A nanobody interface on a KTSC domain protein

The surface covered by the binder was a largely helical patch of a KTSC domain-containing protein from Methanosphaera stadtmanae, where aromatic and small aliphatic side chains lay beside lysines and a serine-rich loop. All structures and binding outcomes described here were computed, and none was measured.

Target sequence: MDRIPVESSYINSVGYDIHSSTLEIEFKPDYVVFDYLNVPYSVYVAFMNSSSLGKFFHKYIKHHYQDVQII

Starting nanobody: EVQLVESGGGLVQPGGSLRLSCAASGFTDNDYLIAWFRQAPGKEREGVSGILPEFNVIYYADSVKGRFTISSDNAKNTVYLQMNSLRPEDTAVYYCARPSNRLTFTLEPADMAYWGKGTLVTVSS

Residues were numbered sequentially along each chain, without an antibody scheme. In the starting model, Asp31 of CDR1, Leu52, Glu54, Phe55 and Val57 of CDR2, and Arg102, Leu103 and Phe105 of CDR3 contacted the target. Each step mutated the binder and was compared with the best design so far, which was replaced only when a variant came out ahead.

Step 1. The mutation p.Phe55Tyr was predicted to bind worse. Phe55 had packed against target Ser50, Lys55, Phe56, Lys59 and Tyr60, while hydrogen bonds involving the backbone tied it to target Ser51. The variant could not be placed reliably, perhaps because this enclosed site lacked room for a hydroxyl.

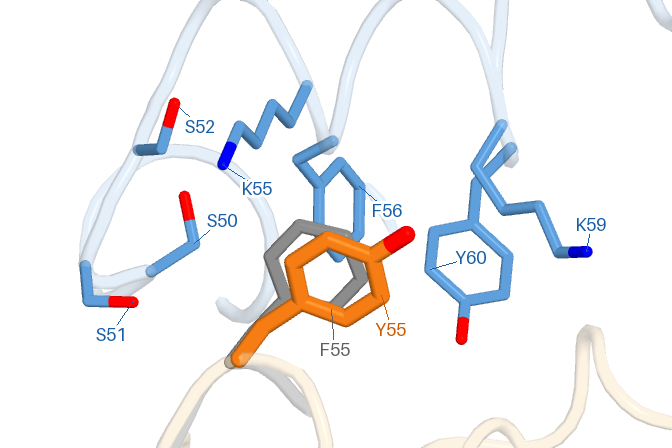
The p.Phe55Tyr site near target Ser51, Phe56 and Tyr60, with the old side chain gray, the new one orange and target residues blue. Only one of the repeated predictions is pictured each time, with dashes for its possible hydrogen bonds; the text goes by what most predictions agree on, which may be fewer bonds.

Step 2. The pair p.Tyr59Ser+p.Arg102Lys came out ahead in the prediction and was carried forward. Binder Tyr59 had only grazed target Ala46, and serine made no lasting contact. Lys102 lay against target Tyr60, as arginine had. Elsewhere, binder Leu52 gained target Phe56, while Phe105 lost target Ser42. The added hydrophobic packing may have helped, but neither mutation could be credited alone.

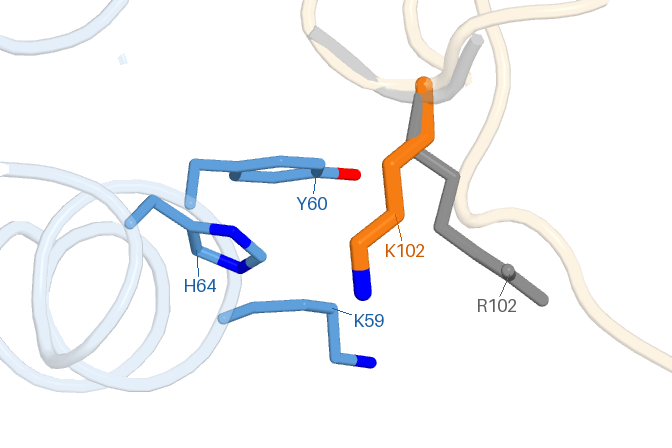
The p.Arg102Lys site with target Lys59, Tyr60 and His64.

Step 3. A predicted loss followed p.Asn30Arg+p.Thr106Arg. Binder position 30 gave up a faint contact with target Tyr60, and position 106 still only brushed target Ser42. The long cationic side chains thus found no firm partners, and binder Leu52 lost its packing on target Phe56.

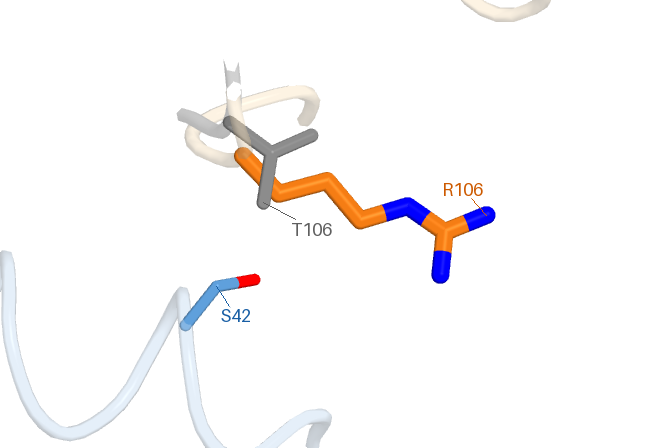
The p.Thr106Arg site with target Ser42.

Step 4. The combination p.Asn56Thr+p.Val57Leu was computed to be unfavorable. Binder Asn56 had skimmed target Asn49 and Ser51, and threonine reached only the latter. Leu57 kept valine's contacts with target Ala46 and Ser50 and added Asn49 and Phe56, but binder Leu52 lost Phe56. The longer side chain may have displaced its neighbour.

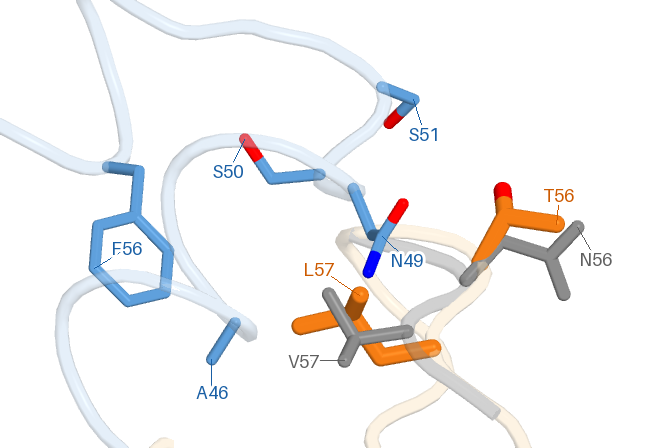
The p.Asn56Thr and p.Val57Leu sites with target Ala46, Asn49, Ser50, Ser51 and Phe56.

Step 5. With p.Leu52Arg+p.Val57Ser, the design came out far behind in the prediction. Leu52 had covered target Phe56 and Tyr60, and Val57 target Ala46 and Ser50. No dependable pose remained, plausibly because charged and polar groups had replaced two nonpolar contacts.

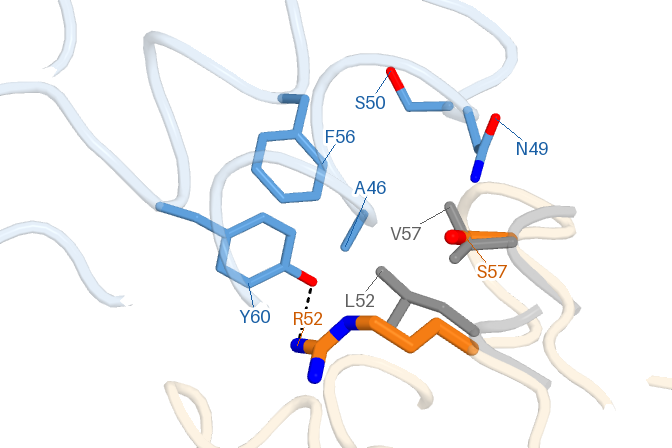
The p.Leu52Arg and p.Val57Ser sites with target Ala46, Ser50, Phe56 and Tyr60.

Step 6. The mutations p.Ile58Thr+p.Pro99Ala were expected to hurt. Neither position touched the target steadily, before or after. Binder Phe105 regained target Ser42 while Leu52 lost target Phe56, which suggested an indirect effect through loop shape.

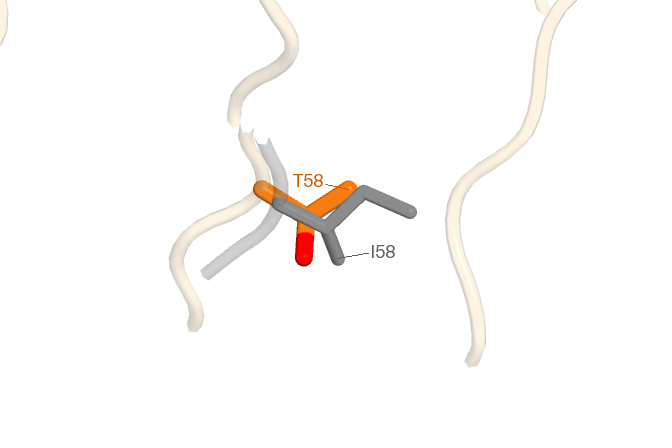
The p.Ile58Thr site, with no target residue near enough to draw.

Step 7. Alone, p.Phe105Ile produced a large predicted loss. The phenyl ring had spanned target Val43, Ala46, Phe56 and Tyr60, and without it the pose became uncertain. Isoleucine, although hydrophobic, probably lacked the reach and flat face to cover this patch.

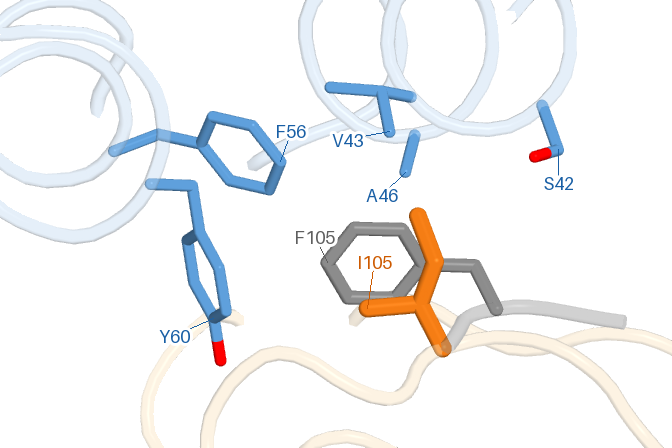
The p.Phe105Ile site with target Val43, Ala46, Phe56 and Tyr60.

Step 8. The p.Val57Trp variant was predicted to bind far worse. Valine had fitted against target Ala46 and Ser50, whereas tryptophan yielded no trustworthy complex. An indole was presumably too bulky to lie so close to the target's backbone.

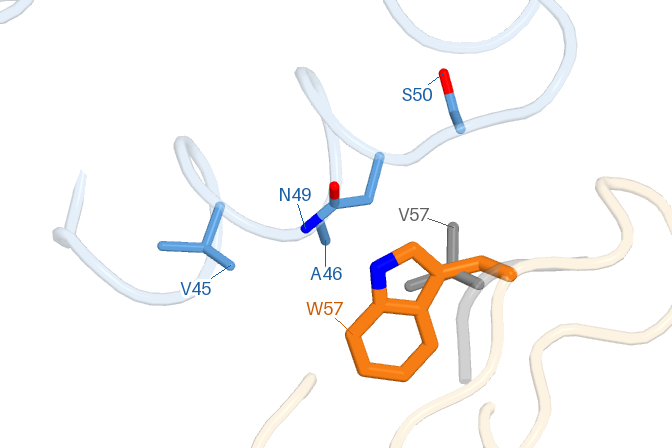
The p.Val57Trp site with target Val45, Ala46, Asn49 and Ser50.

Step 9. A predicted gain came from p.Phe55Leu, which was retained. Leucine preserved the hydrogen bonds to target Ser51 and the packing on target Lys55, Phe56 and Tyr60, but relinquished Ser50 and Lys59. Binder Asp31 also stopped packing on target Lys59, although their salt bridge survived. Since contacts were only lost, the gain may have reflected an easier fit for the smaller side chain.

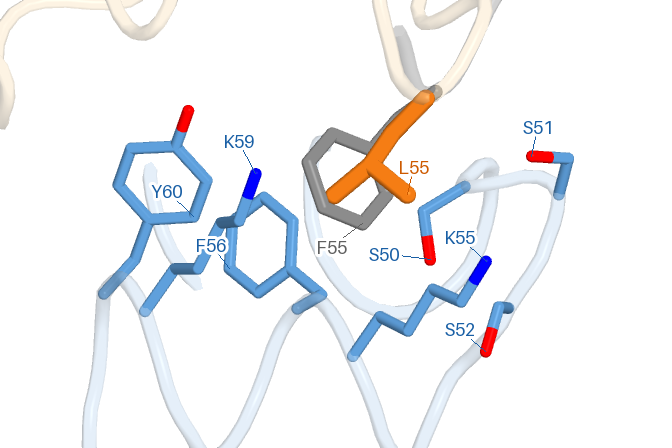
The p.Phe55Leu site with target Ser51, Lys55, Phe56 and Tyr60.

Step 10. The pair p.Asp31Tyr+p.Leu55Trp was computed to be strongly unfavorable. Asp31 had formed a salt bridge with target Lys59 and a backbone hydrogen bond to target Tyr60. Tyrosine removed the charge, while tryptophan brought bulk to leucine's site beside target Phe56. Either could have explained the lack of a convincing pose.

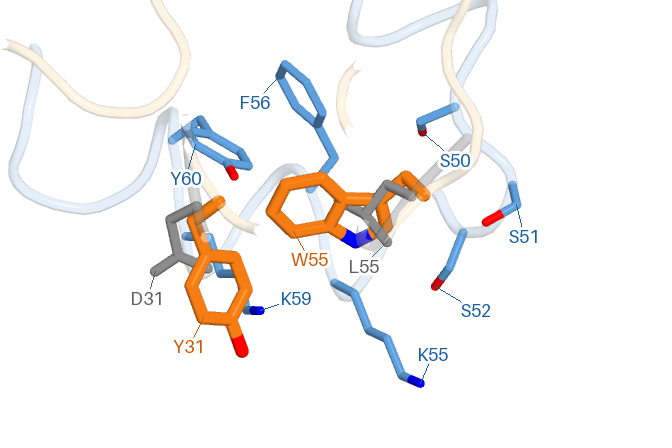
The p.Asp31Tyr and p.Leu55Trp variant laid onto the earlier design's pose, near target Phe56, Lys59 and Tyr60.

Step 11. In the prediction, p.Glu54Tyr+p.Leu55Tyr fell far behind, with no reliable placement. The first mutation removed the binder's other salt bridge to target Lys59. The second put tyrosine against target Phe56 and Tyr60, where it had already fared poorly, so the cost of losing the charge could not be separated.

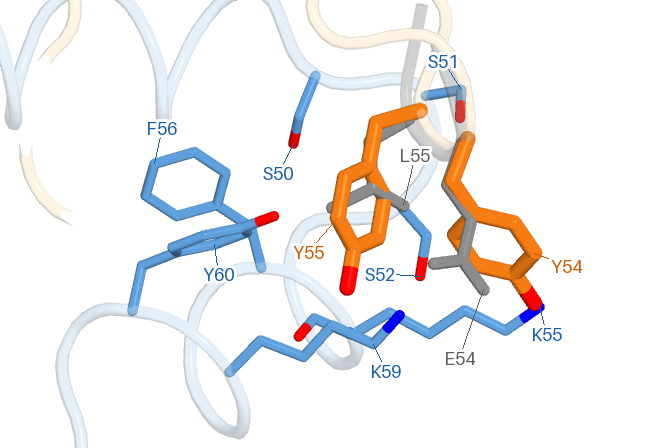
The p.Glu54Tyr and p.Leu55Tyr variant laid onto the earlier design's pose, near target Phe56, Lys59 and Tyr60.

Step 12. The mutation p.Leu52Ile was expected to hurt greatly. Leucine had rested on target Phe56 and Tyr60, but its isomer merely grazed Tyr60. New packing of binder Glu54 on target Lys59, and of Phe105 on target Ser42, did not compensate. Branching nearer the backbone apparently kept the side chain from reaching the rings.

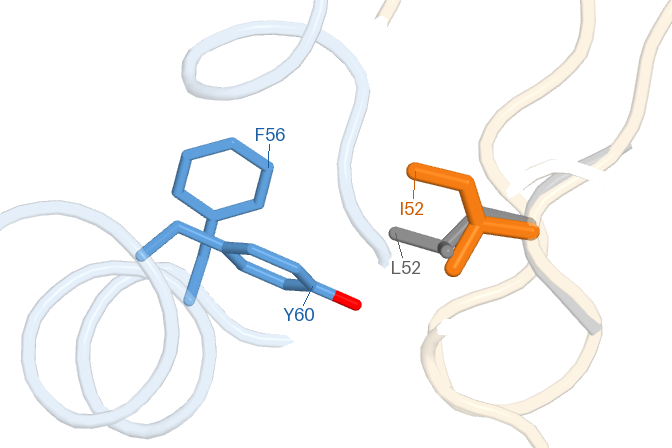
The p.Leu52Ile site with target Phe56 and Tyr60.

Step 13. For p.Phe105Val, the predicted loss was large and the pose unresolved. Valine offered even less surface than isoleucine to replace the ring's contacts with target Val43, Ala46, Phe56 and Tyr60, again suggesting that hydrophobicity alone was insufficient.

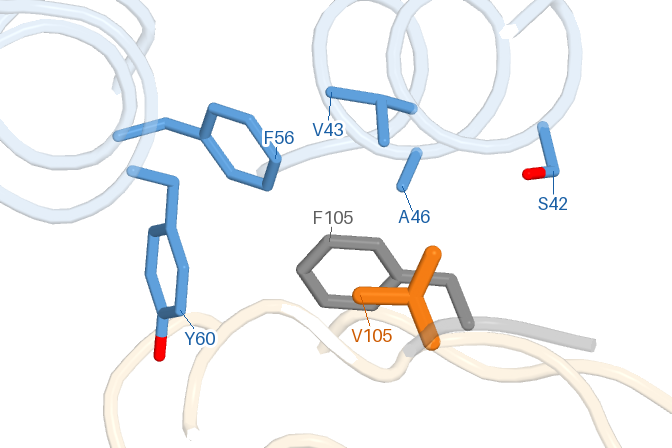
The p.Phe105Val site with target Val43, Ala46, Phe56 and Tyr60.

Step 14. The p.Lys102Arg+p.Thr106Ile variant was predicted to bind worse. In this comparison, both lysine and arginine hydrogen-bonded to the backbone of target Lys59, but only lysine packed on target Tyr60. Ile106 settled more firmly on target Ser42, and binder Asp31 regained packing on target Lys59. The lost Tyr60 contact may have outweighed these additions, although neither mutation was tested alone.

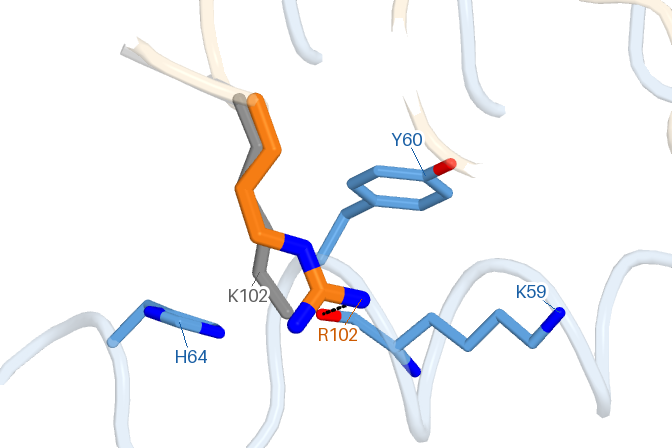
The p.Lys102Arg site with target Lys59, Tyr60 and His64.

Step 15. Together, p.Val57Thr+p.Leu103Ile were computed to be highly unfavorable, leaving no credible pose. Threonine introduced a hydroxyl where valine had met target Ala46 and Ser50, and isoleucine reshaped the side chain that had lain on target Tyr60 and His64. Either the polarity or the branching could have been responsible.

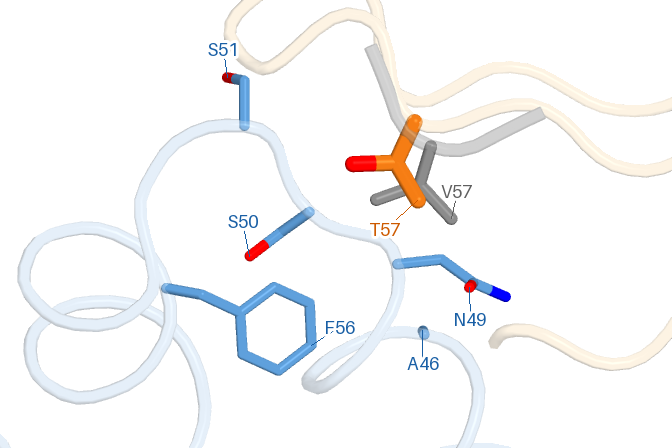
The p.Val57Thr site with target Ala46, Asn49 and Ser50.

Step 16. A steep predicted loss accompanied p.Asp31Asn+p.Leu52Ala, and the binder's position became uncertain. Asparagine could not sustain the salt bridge to target Lys59, and alanine was probably too short to reach target Phe56 and Tyr60. Their separate effects remained unknown.

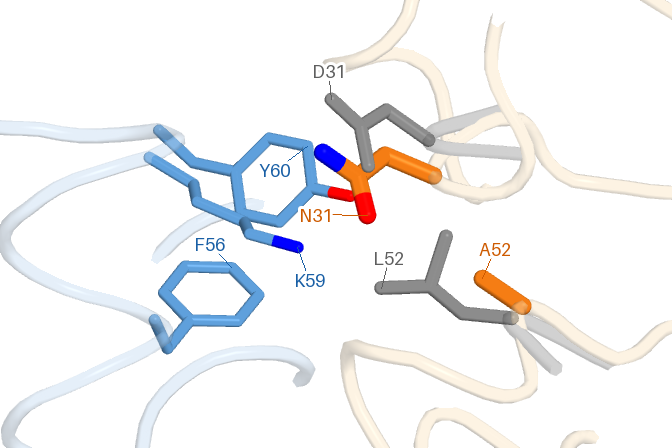
The p.Asp31Asn and p.Leu52Ala variant laid onto the earlier design's pose, near target Phe56, Lys59 and Tyr60.

Step 17. The combination p.Leu55His+p.Lys102Ser was predicted to bind much worse and could not be placed with confidence. Histidine brought a polar ring to leucine's site among target Lys55, Phe56 and Tyr60. Serine probably lacked the length for lysine's contacts with target Tyr60 and the Lys59 backbone.

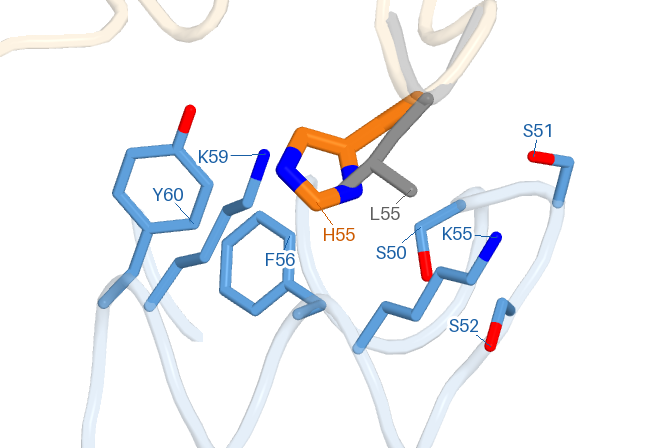
The p.Leu55His site, with the variant laid onto the earlier design's pose, near target Lys55, Phe56 and Tyr60.

Step 18. The pair p.Leu33Phe+p.Ala113Gly came out ahead in the prediction and was kept. Neither position made steady target contact in either form. Binder Asp31 nevertheless recovered its packing on target Lys59, and Leu103 extended to target Tyr65. The loops may have shifted, but the contacts did not reveal how, or which mutation mattered.

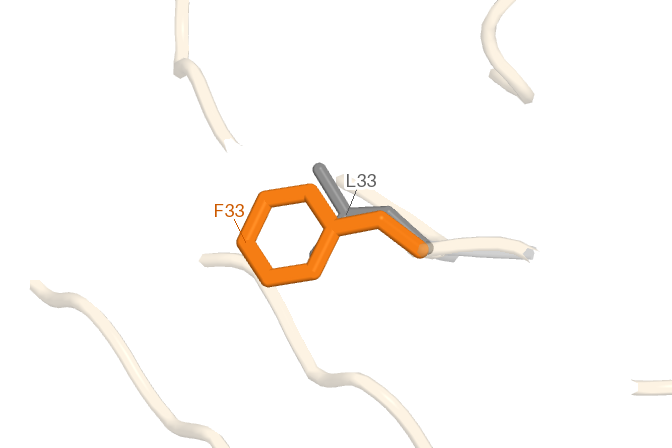
The p.Leu33Phe site, with no target residue near enough to draw.

The best design overall carried p.Leu33Phe+p.Phe55Leu+p.Tyr59Ser+p.Arg102Lys+p.Ala113Gly. It was predicted to bind far better than the starting nanobody, with moderate confidence in the modelled interface.

Final nanobody: EVQLVESGGGLVQPGGSLRLSCAASGFTDNDYFIAWFRQAPGKEREGVSGILPELNVISYADSVKGRFTISSDNAKNTVYLQMNSLRPEDTAVYYCARPSNKLTFTLEPADMGYWGKGTLVTVSS

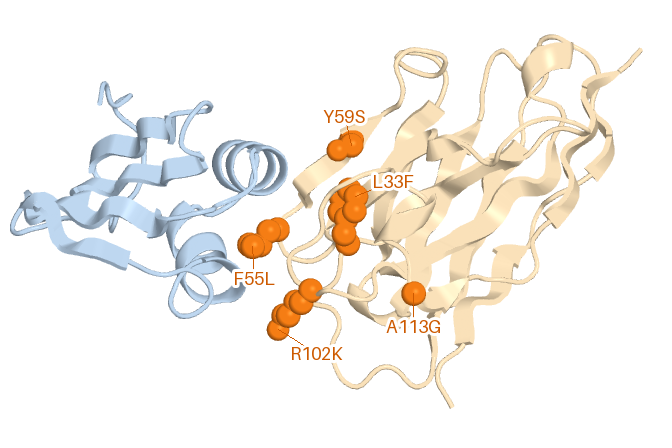
The final complex, with the target pale blue, the binder pale orange and side chains differing from the start as orange spheres.

The predictions favored close nonpolar coverage of target Phe56 and Tyr60, supplied by leucine at binder positions 52 and 55 and a phenyl ring at 105. Around this core, they favored a compact valine at 57 against target Ala46 and Ser50, with the hydrogen bonds from position 55 to target Ser51 preserved. Less certain, because they were changed only in pairs, were the preferences for acidic residues at 31 and 54 beside target Lys59, lysine at 102 on target Tyr60, and leucine at 103 along target Tyr60, His64 and Tyr65. They disfavored isoleucine at 52, isoleucine or valine at 105, polar or oversized rings at 55, and larger or polar side chains at 57.